The target was a DUF3293 domain-containing protein from Acetobacter.

Target sequence: MGRVRVLSPALFRAYCLTAYRAGALDVRVGRRARNVTERGDIVFLSACNPGGRRYPDRWNGRMMERLSEQLRRYDYIAGEGRLGRWAESLVAARMPLAKSLCLARLFRQNGVVLVRRDQIARLILLR

Starting nanobody, numbered sequentially along the chain: QVQLQESGGGLVQPGGSLRLSCAASGSISSILLIGWYRQAPGKQREQVATILAGGYTLYADSVKGRFTISRDNAKNTVYLQMNSLKPEDTAVYYCNAWSGLLGAPGDSSWGQGTQVTVSS

This is the structural model for those sequences.
Amino acid sequence: MGRVRVLSPALFRAYCLTAYRAGALDVRVGRRARNVTERGDIVFLSACNPGGRRYPDRWNGRMMERLSEQLRRYDYIAGEGRLGRWAESLVAARMPLAKSLCLARLFRQNGVVLVRRDQIARLILLR
Amino acid sequence: QVQLQESGGGLVQPGGSLRLSCAASGSISSILLIGWYRQAPGKQREQVATILAGGYTLYADSVKGRFTISRDNAKNTVYLQMNSLKPEDTAVYYCNAWSGLLGAPGDSSWGQGTQVTVSS
Repeated sequence: MGRVRVLSPALFRAYCLTAYRAGALDVRVGRRARNVTERGDIVFLSACNPGGRRYPDRWNGRMMERLSEQLRRYDYIAGEGRLGRWAESLVAARMPLAKSLCLARLFRQNGVVLVRRDQIARLILLR
Repeated sequence: QVQLQESGGGLVQPGGSLRLSCAASGSISSILLIGWYRQAPGKQREQVATILAGGYTLYADSVKGRFTISRDNAKNTVYLQMNSLKPEDTAVYYCNAWSGLLGAPGDSSWGQGTQVTVSS
């Protein structure tokens, strides 16, 4: 069900090359976060394309609405992950990492991208 | 969901060439990565070549310099050009796609593939 596969070299490279953008944030896994002024965790998470399969845009939109309902009590902004012409909707949310991982599992996501002021952005995978 | 169909396999002599095609039912520009995989009898499926959004490519060591992966977004097709074929390249070749960036690795449905046989 929520199985996490061994991260292939291709998928790992895709994560590292993807730009995670929301508002002033423009972040890449493995690089220092810029334009982060507040302490605490910021996480990028999505509800799109669960299980890594492509879903129609309207379906992904409804899933992102469901994710947003779970985020009502947190500060979050809409954004996207982008690599070339590929893009996927996501949010950047100020919330505890542990909670974000619970949401990632609920929406069948592989993990989240964790951003902290002046630290390297990290991909955090579900087990 | 985007459906993928492999074609272009066949029987070829050692040293020969083949071009495999992976035709998609929808736009491949919305797919994060597409890869070619192969499985010989009695062996596990292995990655052969992958092309990412943005055009980056990765190859298994056993095929570097001989195989080339490419994409044609207008035709929604990914190609595997296989040169200098060897008997150990004999396998069923599959293409598969991954679209979710933060999604769990999918249990992708594999098609029937296309058989490549290198024999003299």

All structures and binding effects described here were computed, and none was measured.

## Round 1: Position 105

The first substitution was P to D at position 105, in the binder's CDR3, and predicted binding was essentially unchanged. The proline had rested against target R5. Aspartate kept that contact, formed a salt bridge with the arginine and added a backbone hydrogen bond to target N110. The charge pair may have only repaid the cost of displacing water from both partners. Proline stayed.

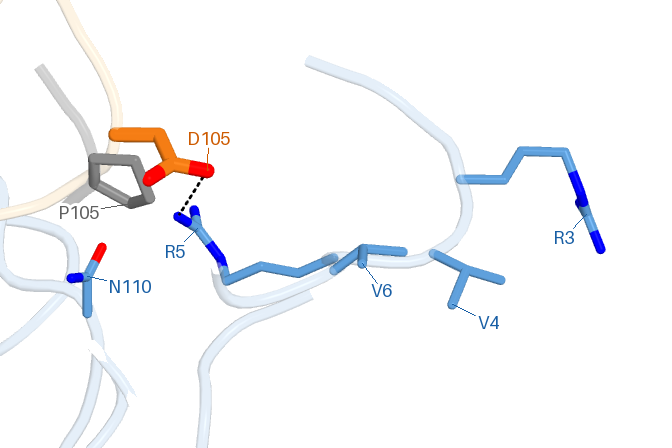
The substitution of P to D at position 105 near target R5 and N110, with the old side chain gray, the new one orange and target residues blue. The close-ups each come from a single predicted structure, whose polar contacts are dashed; the text follows the consensus of the predictions, so the two can differ.

## Round 2: Position 50

Changing T to Y at position 50, in CDR2, made predicted binding weaker. Threonine had touched A10 in a target helix. Tyrosine did too, and added a hydrogen bond to its backbone, but binder L58 lost its own contact with A10. The large ring may have crowded that neighbor, so the design kept threonine.

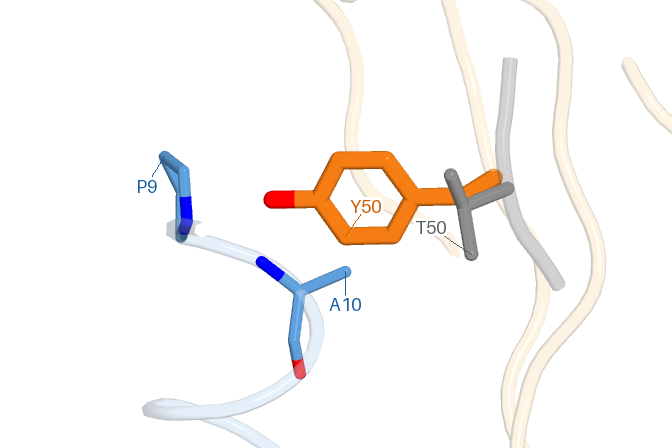
Position 50, changed from T to Y, beside target P9 and A10.

## Round 3: Position 102

With L to N at position 102, in CDR3, predicted binding was much stronger. Leucine had touched target L45 and made a backbone hydrogen bond with target N110. The binder now shifted its pose, and the asparagine side chain hydrogen-bonded to the target backbone at N49, R108 and N110. The residue also lay against target Q109 and bonded backbone to backbone with target G52.

An amide can both donate and accept hydrogen bonds, so it probably suited these target loops better than a hydrocarbon did. This variant became the working design.

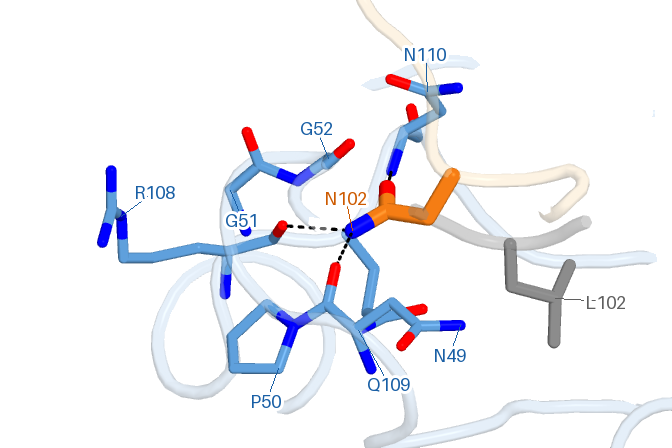
The substitution of L to N at position 102 among target N49, G52, R108, Q109 and N110, with the old binder laid onto the new pose.

## Round 4: Position 56

Predicted binding weakened when Y was changed to D at position 56, in CDR2. Tyrosine had lain against target L17 and L83. Aspartate kept L17 and gained a salt bridge with target R13, while binder N102 lost its bonds to target N49 and R108. That distant loss, or the cost of placing a charge beside a leucine, may have outweighed the salt bridge. Tyrosine was retained.

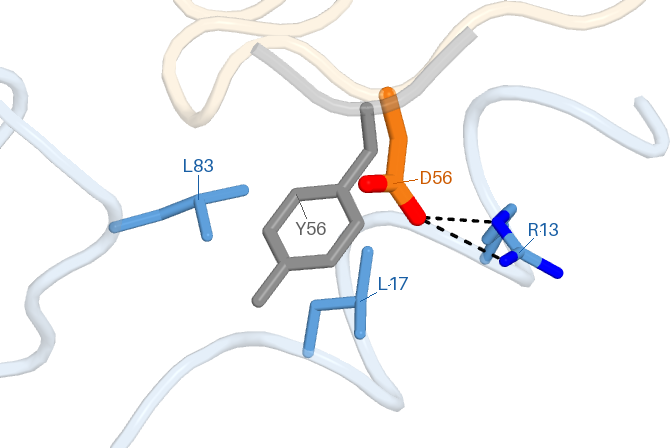
Position 56, changed from Y to D, with target R13, L17 and L83.

## Round 5: Position 102

Substituting N to S at position 102 left predicted binding about level. Of asparagine's hydrogen bonds, serine kept only the one to the backbone of target N49, and it nestled against target P50, G51 and Q109. Meanwhile, binder S99 and G100 formed backbone bonds with target G52, which may have compensated. A small polar residue appeared sufficient, but the working design kept asparagine.

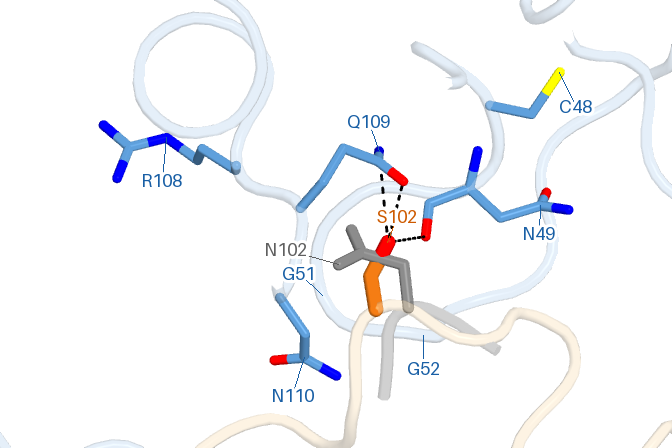
The change from N to S at position 102, near target N49, G51, G52 and Q109.

## Round 6: Position 52

Next came L to A at position 52, in CDR2, and predicted binding was much weaker. Leucine had covered R13 and A14 on the target helix, whereas alanine only grazed target L83. A methyl group was probably too short to reach the helix and shield its surface from water. Leucine remained.

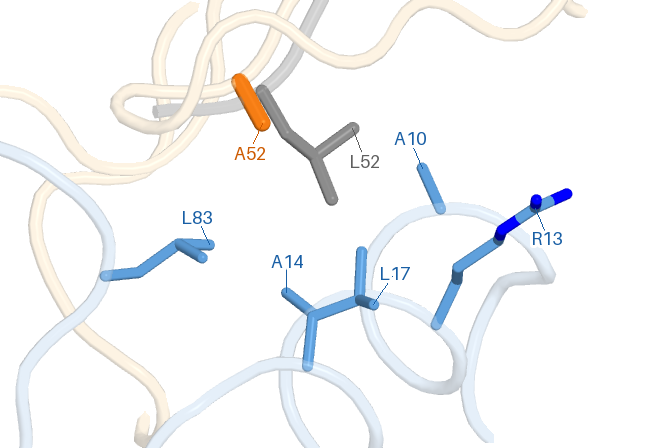
Position 52, changed from L to A, with target R13, A14 and L83.

## Round 7: Position 101

The substitution of L to I at position 101, in CDR3, gave weaker predicted binding. Leucine had fitted among target A14, Y15, T18 and W86. Isoleucine preserved the backbone bonds to target Y15 and N110 but lost A14, and neighboring binder N102 let go of target N49 and R108. Isoleucine is the same size but branches closer to the backbone, so shape was the likely problem. It was not kept.

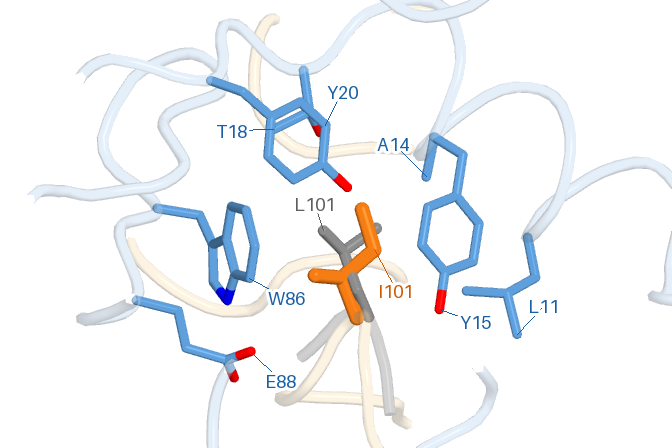
The change from L to I at position 101, among target A14, Y15, T18 and W86.

## Round 8: Position 102

After N to E at position 102, predicted binding was far weaker. Glutamate still touched target Q109, but all of asparagine's hydrogen bonds were gone, and the new negative charge lay close to target E88. Repulsion probably compounded the loss, and a carboxylate cannot donate hydrogen bonds to backbone carbonyls. Asparagine stayed.

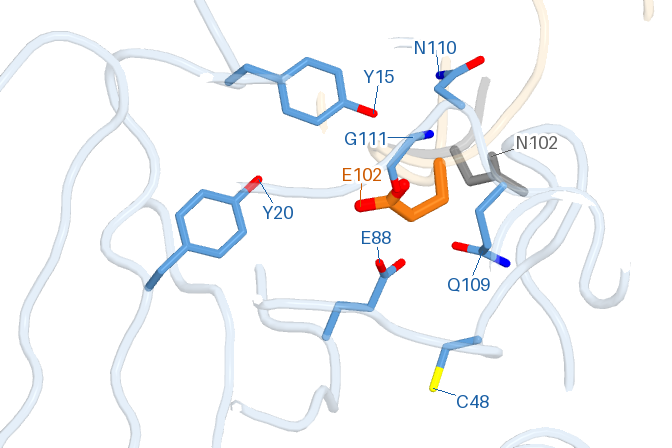
Position 102, changed from N to E, near target E88, Q109 and N110.

## Round 9: Position 101

Changing L to V at position 101 weakened predicted binding sharply. The backbone bonds to target Y15 and N110 survived, but valine rested only against Y15, giving up target A14, T18 and W86. Binder N102 also lost its bonds to target G52 and R108. Valine shares isoleucine's early branch and is smaller, which could explain the larger penalty. Leucine was retained.

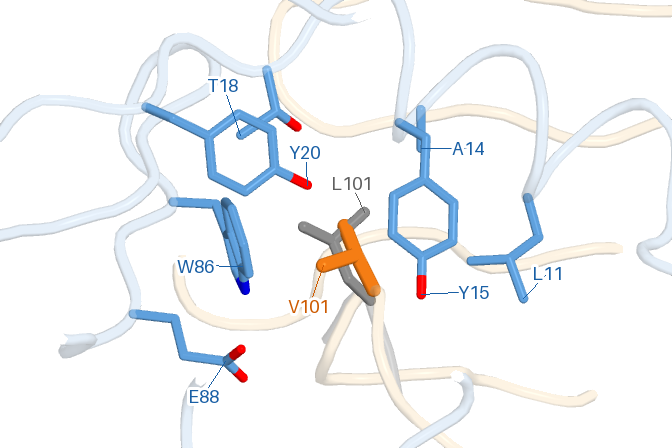
The substitution of L to V at position 101, with target A14, Y15, T18 and W86.

## Round 10: Position 98

For W to I at position 98, in CDR3, predicted binding was stronger. Tryptophan had touched target L11, while isoleucine made no lasting contact with the target, so the contacts did not explain the gain. One possibility was that the smaller residue let the binder's loop settle more comfortably. The working design now carried I98 alongside N102.

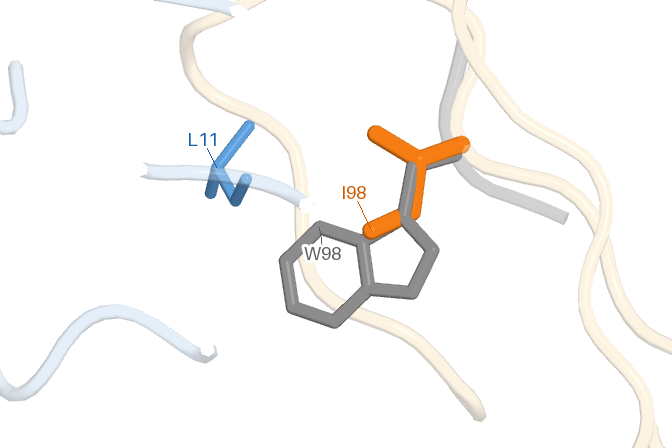
Position 98, changed from W to I, near target L11.

## Round 11: Position 56

The substitution of Y to T at position 56 made little difference to predicted binding. Threonine kept the contact with target L17 and dropped the one with target L83. The ring therefore seemed dispensable, and losing L83 was unlikely to explain aspartate's earlier penalty by itself. The working design kept tyrosine.

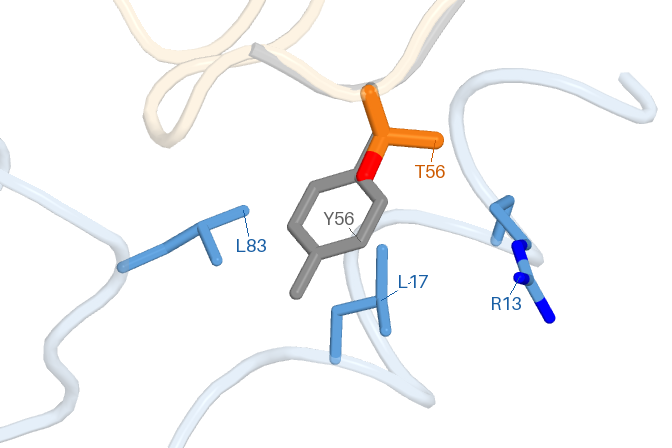
The change from Y to T at position 56, beside target R13, L17 and L83.

## Round 12: Position 32

With L to G at position 32, in CDR1, predicted binding became much weaker. Leucine had leaned on target A14 and W86, and without it the binder could not be placed reliably. Glycine removes the hydrophobic side chain and makes the backbone more flexible, and either could have contributed. Leucine stayed.

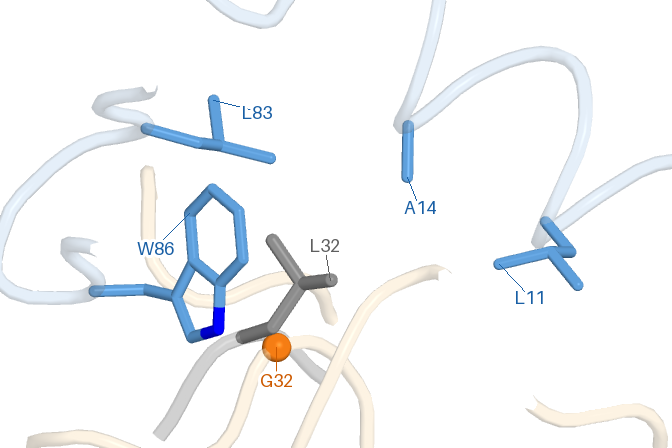
Position 32, changed from L to G, near target A14 and W86.

## Round 13: Position 100

Predicted binding was far weaker for G to E at position 100, in CDR3. Glycine had only brushed target L11, W86 and E88, and the variant's pose was too uncertain to assign contacts. Glutamate may have lacked room, been repelled by target E88, or disfavored a bend that glycine allowed. The design retained glycine.

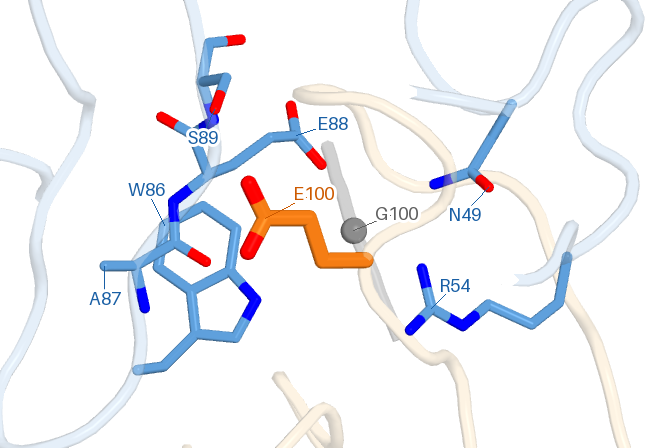
The change from G to E at position 100 near target W86 and E88, with the variant laid onto the earlier design's pose.

## Round 14: Position 52

Changing L to Y at position 52 left predicted binding roughly where it was. Tyrosine kept leucine's contacts with target R13 and A14, spread onto target A10, L17 and L83, and hydrogen-bonded to the A10 backbone. Once the helix was covered, extra reach apparently added little. Leucine remained in the working design.

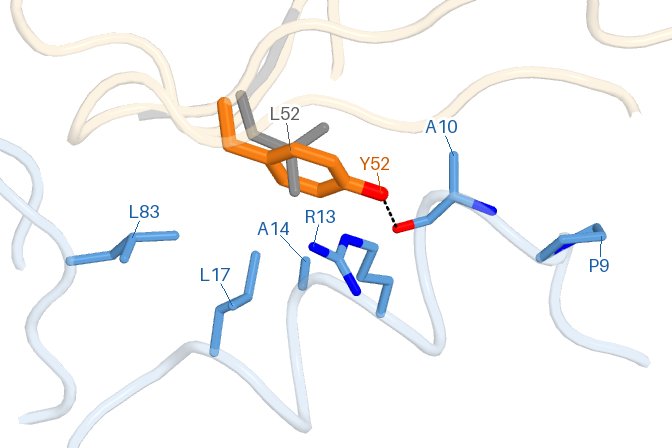
Position 52, changed from L to Y, with target A10, R13, A14, L17 and L83.

## Round 15: Position 52

With L to I at position 52, predicted binding again held steady. Isoleucine maintained the contacts with target R13 and A14 and added target A10, while binder L58 moved off R13. Together with alanine and tyrosine, this suggested that the site needed enough nonpolar bulk but was relaxed about shape. Leucine was kept.

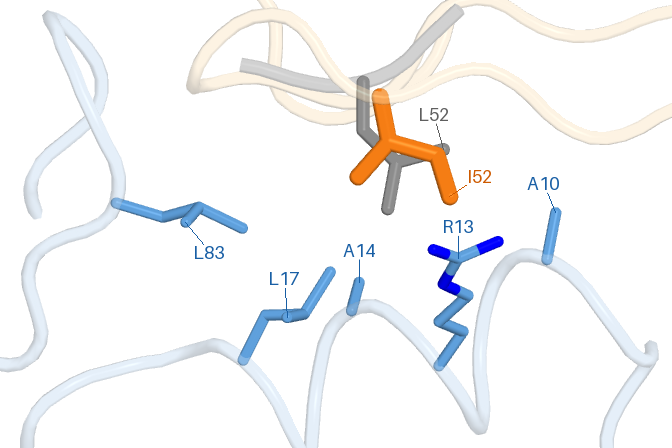
The substitution of L to I at position 52, beside target A10, R13 and A14.

## Round 16: Position 33

Substituting L to K at position 33, in CDR1, produced much weaker predicted binding. Leucine had sat against target A10, and the lysine variant had no dependable modelled placement. Burying a positive charge against this nonpolar spot was a plausible cause, though the uncertain structure could not confirm it. Leucine stayed.

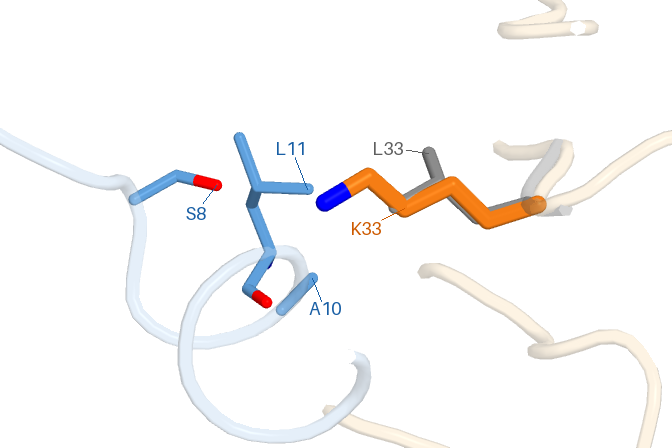
The change from L to K at position 33 near target A10 and L11, with the variant laid onto the earlier design's pose.

## Round 17: Position 102

The substitution of N to Y at position 102 left predicted binding far weaker. Tyrosine lay against target Y15, Q109 and N110, and its backbone bonded to target G52 and N110. However, asparagine's side-chain bonds to the target backbone disappeared. Like leucine and glutamate, tyrosine was probably ill-shaped for the close polar fit available to asparagine and serine. It was not adopted.

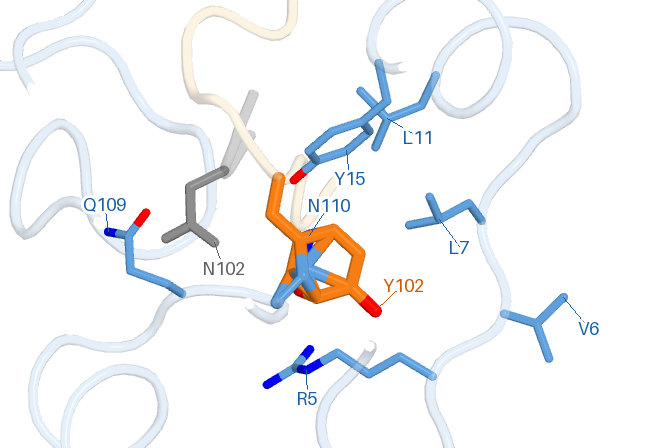
Position 102, changed from N to Y, near target Y15, Q109 and N110.

## What the predictions favored

The best design carried L to N at position 102 and W to I at position 98. Its predicted binding was much stronger than that of the starting nanobody, and its interface was modelled with confidence.

Final sequence: QVQLQESGGGLVQPGGSLRLSCAASGSISSILLIGWYRQAPGKQREQVATILAGGYTLYADSVKGRFTISRDNAKNTVYLQMNSLKPEDTAVYYCNAISGLNGAPGDSSWGQGTQVTVSS

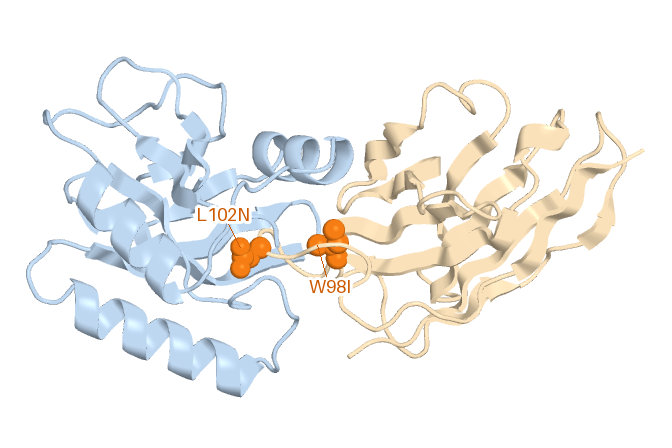
The whole final complex, with the target pale blue, the binder pale orange and the side chains that differ from the start as orange spheres.

The predictions favored a small, neutral, polar residue at binder position 102, either asparagine or serine, bonding to the target's loop backbone around N49. Next door, position 101 did best with leucine, fitted among target A14, Y15, T18 and W86. Along the target helix, the predictions favored leucines at binder positions 32 and 33, and leucine, isoleucine or tyrosine at 52 to cover target R13 and A14. Position 98 did better with isoleucine than tryptophan, and position 56 accepted tyrosine or threonine.

The predictions argued against shrinking binder positions 32 or 52, branching near the backbone at 101, and placing tyrosine at 50 or 102. They also disfavored lysine at 33, aspartate at 56, and glutamate at 100 or 102, both near target E88. New salt bridges brought no predicted gain. Above all, this target appeared to want well-fitted nonpolar side chains on its helix and a compact hydrogen-bonding residue among its loops.